Target: peptidase M15A (the sequence shown may be only one domain of it)
Target sequence: MRTLFRVALGCVLSLGLLSPAEAVEKKKRHFFMKHDTTVAYTLQRVSVKANCFPDELKAILAHIAKQTGKKPVVTSGHRPRSGRSQHSHCFAADIRVPGVSEKKIVAAARSAPGIGGIGRYCNGIVHVDIGPKRTWNYC
Starting antibody, heavy chain then light chain: VH: QVQLVESGGGLVKPGGSLRLSCVSSGFDIDVYFISWVRQAPGGGLEWVANILVGFNLKYYVDSVKGRFTSSRDNTKNSLFLQLNSLRAEDTGIYYCTRLFFSPANWGQGTLVTVSS VL: DVVLTQSPLSLPVILGQPASISCRSSQSLQYSGGISFLNWFQQRPGQSPRRLIYKVSNRDSGVPERFSGSGSGTDFTLEISRVEAEDVGIYYCMQTMQKPYTFGQGTKVEIK

Predicted complex (target, then binder):
């Protein structure tokens, strides 16, 4: 009887424990928020121009970060000499999300508030912008 | 339904402090920019702040930098705007808004009066 | 900072007639081929502001078709094709292209 009470108490205490999946998700969310105290994304290298990103574009990147569970890496931002591209206006980001497929990035982008163009390049990079709604595939 | 509700306004003397609250429902406040906009007596509108609190992105108009700060209310789907070192020119109705979404959402506003 | 100047500041209107409000920016809000982040808000008496138009010409969800926006560069216009009694209030333009975000001084619309 006394040994069964300890086993039963141990089982009751285990009801308060997070499952491995819940613990990973909680840790991932906590880690993401602490590491991203200043930005919703990272830059692939210091030469990537993102200082002029409008808050609308930052909100799209934050939404993708939430949907995929990882913050995007911006591989290209402002490109002043790119003609009619939304990159020329600082309205676009080319991104990858580590360990996340282009299809999943596109799905996250489609649900982002204020999303404009979405483009695939079939190299792990997805284009997102705040211009007119359109999609393309350069595969 | 999306709603935003401001609270915490009141009458304070110059140099005083207030803490405004913006409570949201119908969306996750951590992943949308919340803008603070104030309306002076006489009707003028001024953008005060953009806060993406889940990513600690906080932008303020120069006239309030160092005096106003923002934080997450961990007990609700809401954020605080701490107003310190208040001046007479800070008097107005303070709105929290979600401008970077369609449709945009506005709260009802909370009145801040700074008067000797 | 970008200064937005509205014209007129007071606009008496006749029910059923068109009305037009101008907003001029001190700086271009447009790069070559780009979109301008110029918005229009309505504030009815005793109410919070309500966005009517974003990105120059897009109506926000639930905004009646009688409201339209146009313009480019430094010159922007809000039009009401047929004024209704509920259109009374103050109208503001706002730019969200560069910080600090700025509003025009407002246009008060009244029924004549």
């Amino acid at each position: 009887m006394r040994t069964l009470f300890r086993v039963a108490l141990g089982c009751v205490l285990s009801l308060g424990l997070l499952s491995p999946a819940e613990a990973v998700e909680k840790k991932k969310r906590h880690f993401f928020m602490k590491h991203d105290t200043t930005v919703a994304y990272t830059l692939q290298r210091v030469s990537v121009k993102a200082n002029c990103f409008p808050d609308e574009l930052k909100a799209i990147l934050a939404h993708i970060a939430k949907q995929t569970g990882k913050k995007p890496v911006v591989t290209s931002g402002h490109r002043p000499r790119s003609g009619r591209s939304q990159h020329s206006h600082c309205f676009a980001a080319d991104i990858r999300v580590p360990g996340v497929s282009e299809k999943k990035i596109v799905a996250a982008a489609r649900s982002a508030p204020g999303i404009g163009g979405i483009g695939r390049y079939c190299n792990g990079i997805v284009h997102v912008d705040i211009g007119p709604k359109r999609t393309w595939n350069y595969c | 339904q999306v709603q935003l509700v401001e609270s915490g306004g009141g009458l304070v003397k110059p140099g005083g402090s207030l803490r405004l609250s913006c409570v949201s429902s119908g969306f996750d406040i951590d992943v949308y920019f919340i803008s603070w906009v104030r309306q002076a007596p006489g009707g003028g509108l001024e953008w005060v702040a953009n806060i993406l609190v889940g990513f600690n992105l906080k932008y303020y108009v120069d006239s309030v930098k160092g005096r106003f700060t923002s934080s997450r209310d961990n007990t609700k789907n809401s954020l605080f705007l701490q107003l310190n070192s208040l001046r007479a020119e800070d008097t107005g109705i303070y709105y929290c808004t979600r401008l970077f979404f369609s449709p945009a959402n506005w709260g009802q506003g909370t009145l801040v009066t700074v008067s000797s | 900072d970008v200064v937005l100047t509205q014209s007129p500041l007071s606009l008496p209107v006749i029910l059923g007639q068109p009305a037009s409000i101008s907003c001029r920016s001190s700086q271009s809000l447009q790069y070559s081929g780009g979109i301008s982040f110029l918005n229009w808000f309505q504030q009815r008496p005793g109410q919070s502001p309500r966005r009517l138009i974003y990105k120059v010409s897009n109506r926000d969800s639930g905004v009646p078709e009688r409201f339209s926006g146009s313009g480019s560069g430094t010159d922007f216009t809000l039009e009401i094709s047929r004024v209704e009694a509920e259109d009374v209030g103050i109208y503001y333009c706002m730019q969200t292209m560069q910080k600090p975000y700025t509003f025009g001084q407002g246009t008060k619309v009244e029924i004549k």

Everything below, from the structures to whether a change helps or hurts binding, is a computer prediction that no experiment has checked.

## Trial 1: heavy-chain Phe101 to Asn

Heavy-chain Phe101 to Asn is predicted to improve binding, and by a large margin. The comparison is with the template, meaning the best design so far, which here is the starting antibody. Residues are numbered sequentially along each chain.

Position 101 sits in CDR-H3, where Phe101 packs against the target's Pro113. Asn101 hardly reaches that proline. The modelled pose also shifts, and two light-chain contacts go: Phe37 against the target's Glu56, and the Tyr101 hydrogen bond to the target's Asp55. Counting contacts therefore doesn't explain the gain. One possibility is that a smaller, polar side chain suits this spot better than a bulky, greasy one. Asn101 goes into the template.

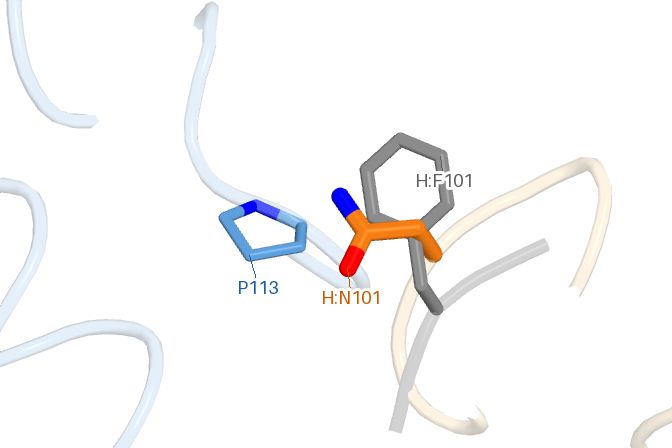
Heavy-chain Phe101 to Asn beside the target's Pro113, with the old side chain in gray, the new one in orange and the target's residue in blue. Here and below, any dashes link polar atoms that lie close in one sampled model; the text follows the consensus of the predictions, so the two can differ.

## Trial 2: heavy-chain Val31 to Thr and Leu52 to Phe

The predicted binding outcome for this pair, with the template as the point of comparison, is a clear gain. Val31 is in CDR-H1 and packs on the target's Lys66. Thr31 keeps that packing, and its backbone now hydrogen-bonds to the target's His63. Leu52, in CDR-H2, makes little contact with the target's Ala62, while Phe52 packs on Ala62, His63 and Lys66.

The pose shifts again. Heavy-chain Tyr32 picks up the target's His63 and the backbone of its Ser111, and heavy-chain Phe55 reaches Lys66. In exchange, heavy-chain Asp28 loses its salt bridge to Lys66, and heavy-chain Phe33 and Asn50 let go of Asp55. The larger aromatic ring at 52 plausibly helps by covering more surface, but the two changes aren't separated here. Both are carried forward.

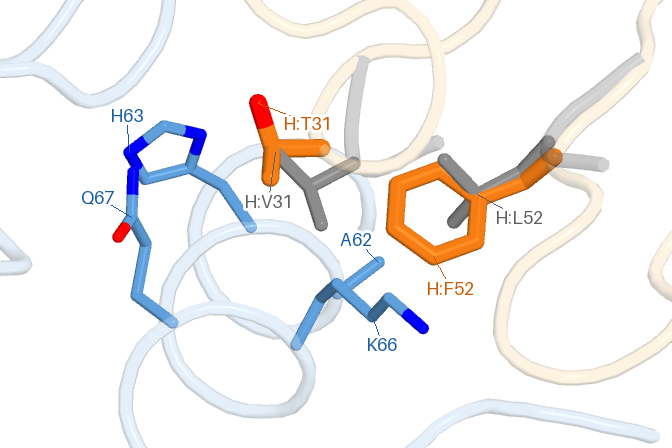
Heavy-chain Val31 to Thr and Leu52 to Phe near the target's Ala62, His63, Lys66 and Gln67, with the old binder laid onto the new pose.

## Trial 3: heavy-chain Phe55 to Arg

Predicted status of this mutant: affinity far below the template's. Phe55 is in CDR-H2, and in the template it packs on the target's Ala40, Ala65, Lys66 and Lys71. With Arg55 the model can't settle on a reliable placement, so there are no new contacts to read.

The likely problem is charge: Arg brings a positive group to a spot already lined by two target lysines. The template keeps Phe55.

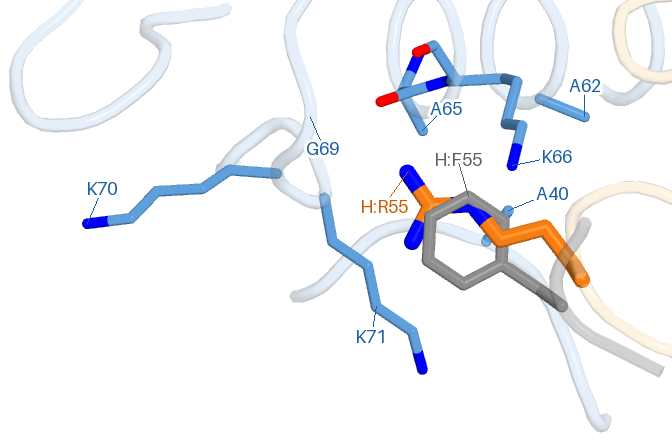
Heavy-chain Phe55 to Arg near the target's Ala40, Ala65, Lys66 and Lys71, with the mutant laid onto the earlier design's pose.

## Trial 4: heavy-chain Phe33 to Ser and light-chain Tyr31 to Arg

Verdict on this double mutant: a badly impaired binder, according to the prediction. Heavy-chain Phe33, in CDR-H1, packs on the target's Ala59. Light-chain Tyr31, in CDR-L1, packs on the target's Cys52, Pro54 and Phe91, and its side chain hydrogen-bonds to the backbone of Cys52. Neither Ser33 nor Arg31 gets a trustworthy position in the model.

Both changes remove an aromatic ring from the interface, which may be what hurts, though the pair can't tell us which loss matters more. Neither is kept.

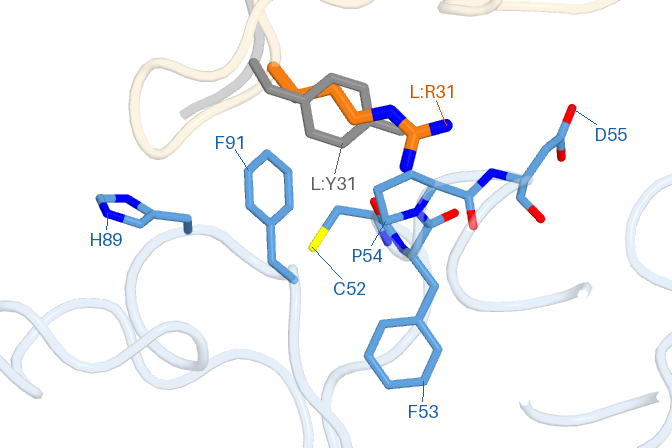
Light-chain Tyr31 to Arg near the target's Cys52, Pro54, His89 and Phe91, with the mutant laid onto the earlier design's pose.

## Trial 5: heavy-chain Thr31 to Ala and Phe52 to Trp

In this model, the pair appears to leave the binder far worse at binding the target. In the template, Thr31 packs on the target's Lys66 and makes its backbone hydrogen bond to His63, while Phe52 lies against Ala62, His63 and Lys66. The model offers no dependable pose for the mutant, so what Ala31 and Trp52 would touch is unknown.

Trp is also aromatic but larger than Phe, so it may simply be too big for this spot. Ala31 could equally share the blame. The template stands.

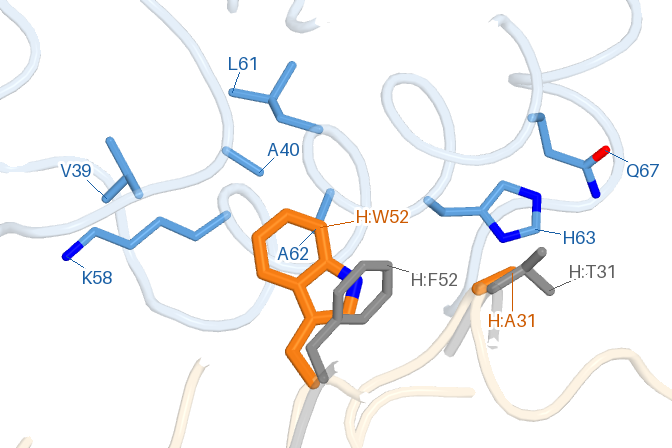
Heavy-chain Thr31 to Ala and Phe52 to Trp near the target's Ala40, Lys58, Ala62 and His63, with the mutant laid onto the earlier design's pose.

## Trial 6: heavy-chain Thr31 to Val and Asn101 to Phe

This double change is predicted to impair binding severely. It restores the starting residues at both positions while keeping Phe52. Thr31 brings the backbone hydrogen bond to the target's His63 and packing on Lys66, and Asn101 packs on the target's Pro113. Once both are swapped, the modelled pose is too uncertain to interpret.

Trial 1 already favored Asn over Phe at 101, so Phe101 is a reasonable suspect, but this pair doesn't isolate it from Val31. Both changes are dropped.

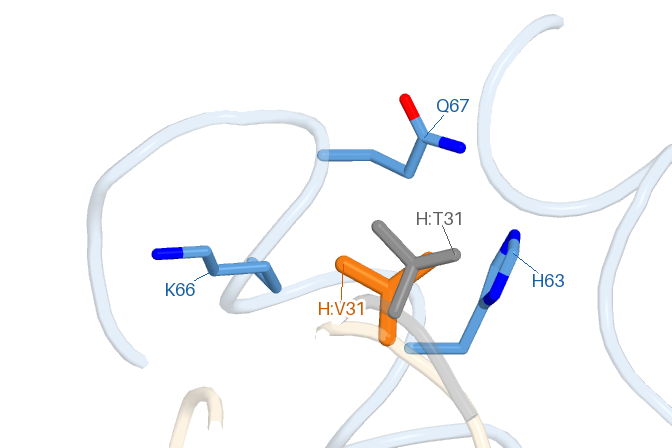
Heavy-chain Thr31 to Val near the target's His63, Lys66 and Gln67, with the mutant laid onto the earlier design's pose.

## Trial 7: heavy-chain Tyr32 to Pro and light-chain Tyr31 to Asn

The predicted outcome for this pair, measured against the template, is a heavy loss. Heavy-chain Tyr32, in CDR-H1, packs on the target's His63 and Pro113 and hydrogen-bonds to the backbone of Ser111. Light-chain Tyr31 holds the target's Cys52, Pro54 and Phe91. The model gives neither replacement a firm position.

Pro and Asn are both smaller than Tyr and have no aromatic ring, so lost surface coverage is a fair guess. How the damage divides between the two chains is unclear. The template is unchanged.

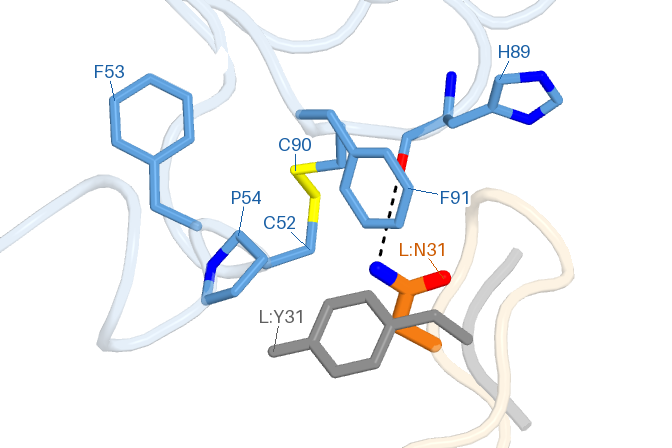
Light-chain Tyr31 to Asn near the target's Cys52, Pro54, His89 and Phe91.

## Trial 8: light-chain Gly33 to Tyr

Predicted status of this mutant: affinity much diminished versus the template. Gly33 is in CDR-L1 and only grazes the target's His89. Tyr33 has no reliable placement in the model.

Size is the obvious suspect. Glycine has no side chain, so Tyr puts a large ring where the template has nothing, close to the target. Gly33 stays.

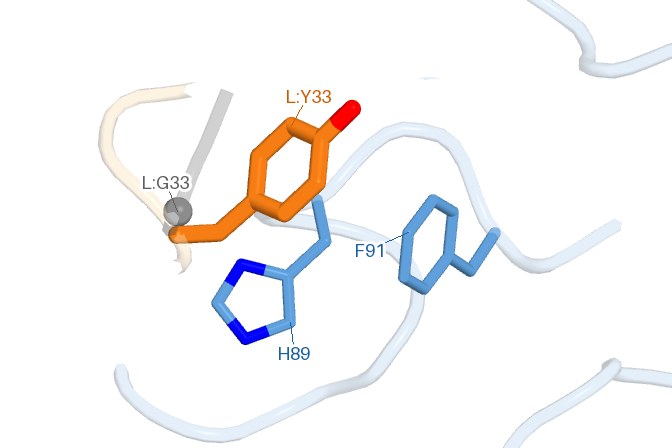
Light-chain Gly33 to Tyr near the target's His89 and Phe91, with the mutant laid onto the earlier design's pose.

## Trial 9: heavy-chain Phe33 to Leu and Phe52 to Leu

Verdict on this double mutant: a far weaker binder, by prediction. This time the new contacts can be read. Leu33 packs on the target's Asp55 instead of Ala59. Leu52 touches Lys58, Ala59 and Ala62, but no longer His63 or Lys66.

The pose shifts, and some earlier contacts return: heavy-chain Asp28 to the target's Lys66 and heavy-chain Asn50 to Asp55. Heavy-chain Phe55 also reaches Tyr41. Against that, Thr31 loses its backbone bond to His63, and Tyr32 loses both His63 and the Ser111 backbone. Leu is greasy but not aromatic, which may be why it can't stand in for Phe here. The two positions remain unseparated, and neither change is kept.

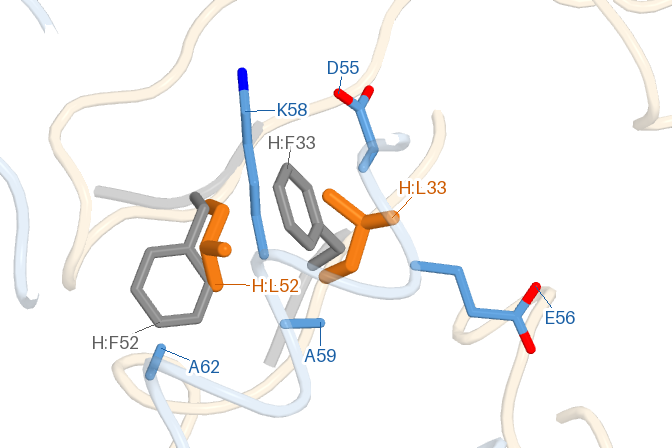
Heavy-chain Phe33 to Leu and Phe52 to Leu near the target's Asp55, Lys58, Ala59 and Ala62, with the old binder laid onto the new pose.

## Trial 10: light-chain Tyr101 to Thr

In this model, the change appears to leave the binder far worse at binding the target. Tyr101 is in CDR-L3 and hydrogen-bonds to the target's Asp55. The mutant's pose is too unsure to show whether Thr101 makes any replacement contact.

Thr also carries a hydroxyl, but it is much smaller and has no ring, so it may not fill the same space or reach the aspartate. Tyr101 remains in the template.

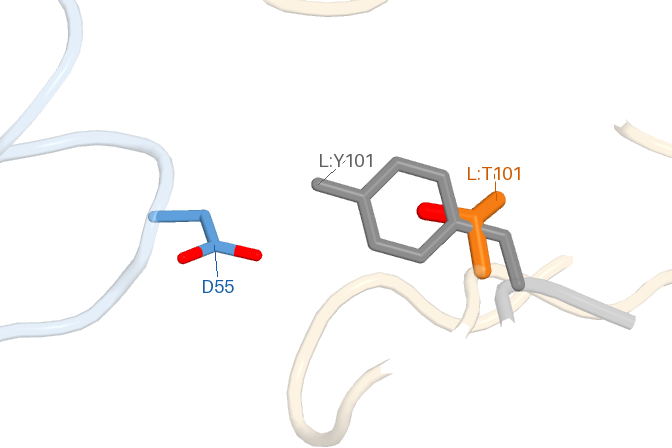
Light-chain Tyr101 to Thr near the target's Asp55, with the mutant laid onto the earlier design's pose.

## Trial 11: light-chain Lys99 to Met

Light-chain Lys99 to Met is predicted to improve binding, by a clear but not huge step. Lys99, in CDR-L3, forms a salt bridge with the target's Asp55, and Met99 has only marginal contact there. Meanwhile, light-chain Lys55 gains a salt bridge with the target's Glu56.

Losing a salt bridge looks like a bad trade on paper. However, Lys99 sits close to the target's Lys58 in the starting design, so removing a positive charge may relieve some repulsion. Met99 joins the template.

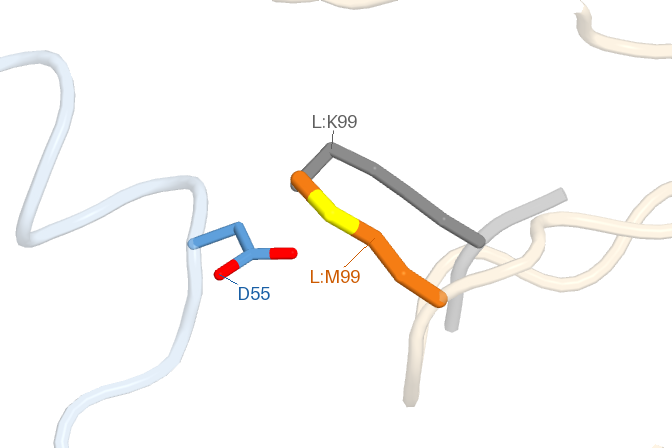
Light-chain Lys99 to Met near the target's Asp55.

## Trial 12: heavy-chain Phe52 to Met

The predicted outcome for this mutant, compared with the template, is a large loss. Phe52 packs on the target's Ala62, His63 and Lys66, and Met52 yields no pose worth reading.

This single change tests position 52 on its own. Met is hydrophobic and reasonably large but has no ring, so aromaticity seems to matter here. Phe52 stays.

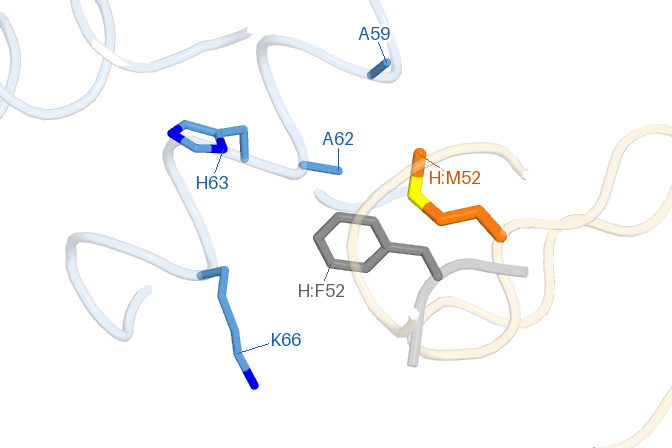
Heavy-chain Phe52 to Met near the target's Ala59, Ala62, His63 and Lys66.

## Trial 13: heavy-chain Tyr32 to Phe

Predicted status of this mutant: affinity about the same as the template's. Phe32 keeps the packing on the target's His63 and Pro113 but gives up the side-chain hydrogen bond to the Ser111 backbone.

The ring is retained and only the hydroxyl goes, which suggests the ring does most of the work. With no gain to bank, the template keeps Tyr32.

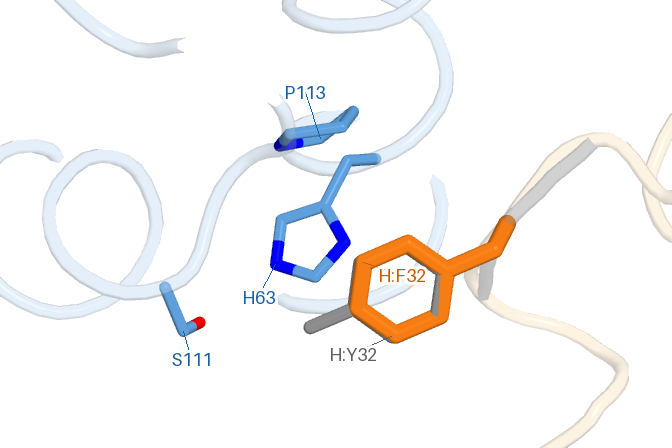
Heavy-chain Tyr32 to Phe near the target's His63, Ser111 and Pro113.

## Trial 14: light-chain Gly34 to Leu

Verdict on this mutant: a severely impaired binder, as predicted. Gly34 is in CDR-L1 and has no steady contact with the target, and neither does Leu34.

The contacts therefore don't explain the result. The added bulk might disturb the loop itself, but that is a guess. Gly34 is retained.

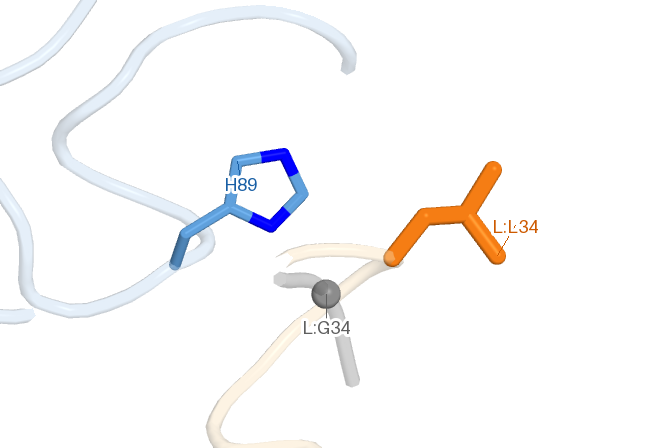
Light-chain Gly34 to Leu, with the target's His89 drawn.

## Trial 15: light-chain Tyr31 to Asn

In this model, the change appears to leave the binder worse at binding the target, a plain loss rather than a collapse. Tyr31 contacts the target's Cys52, Pro54 and Phe91. Asn31 gives them up for a hydrogen bond to the backbone of His89.

Neighboring light-chain contacts suffer too: Ser32 with His89, and both Phe37 and Lys55 with Ile130. A small polar side chain probably can't replace the surface an aromatic ring covers. Tyr31 stays.

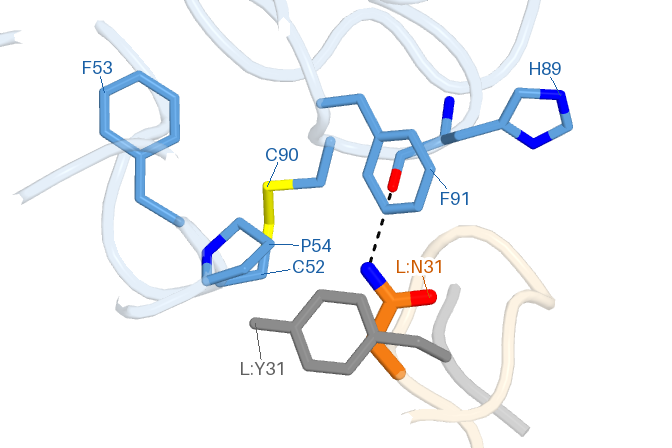
Light-chain Tyr31 to Asn near the target's Cys52, Pro54, His89 and Phe91.

## Where the design ends up

The best design is the mutant from trial 11. It carries heavy-chain Thr31, Phe52 and Asn101 plus light-chain Met99, and is predicted to bind far better than the starting antibody.

Final antibody, heavy chain then light chain: VH: QVQLVESGGGLVKPGGSLRLSCVSSGFDIDTYFISWVRQAPGGGLEWVANIFVGFNLKYYVDSVKGRFTSSRDNTKNSLFLQLNSLRAEDTGIYYCTRLFNSPANWGQGTLVTVSS VL: DVVLTQSPLSLPVILGQPASISCRSSQSLQYSGGISFLNWFQQRPGQSPRRLIYKVSNRDSGVPERFSGSGSGTDFTLEISRVEAEDVGIYYCMQTMQMPYTFGQGTKVEIK

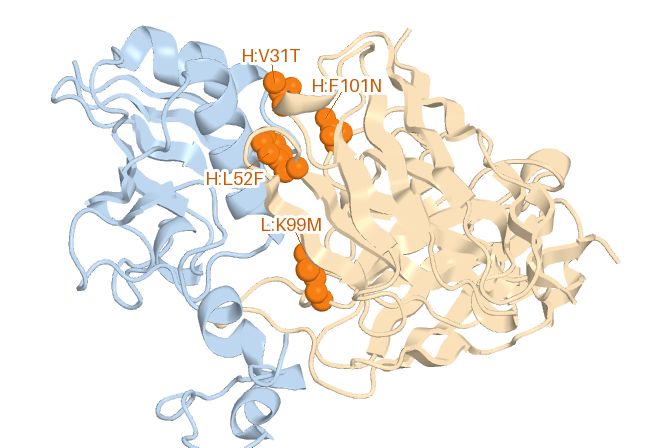
The whole final complex, with the target in pale blue, the binder in pale orange and the side chains that differ from the start as orange spheres.

## What this target wants from a binder

The predictions favor aromatic side chains at the main contact points. Heavy-chain position 52 wants Phe, against the target's Ala62, His63 and Lys66: Met fails alone, and Leu and Trp fail in pairs. Heavy-chain 32 wants a ring, with or without the hydroxyl. Heavy-chain 55 favors Phe over Arg, so avoid adding positive charge beside Lys66 and Lys71. Light-chain 31 and 101 both favor Tyr, facing Cys52, Pro54 and Phe91 in one case and Asp55 in the other.

Some lessons are softer. Heavy-chain Phe33 looks worth keeping, but Ser and Leu were tried there only alongside other changes. The same goes for Thr at heavy-chain 31. At heavy-chain 101, Asn is strongly favored over Phe, although the contacts don't say why.

At light-chain 99, Met is favored over Lys despite the lost salt bridge, so a charged pair isn't automatically worth keeping. Finally, leave light-chain Gly33 and Gly34 alone: bulk is predicted to be costly at both, even where the side chain never touches the target.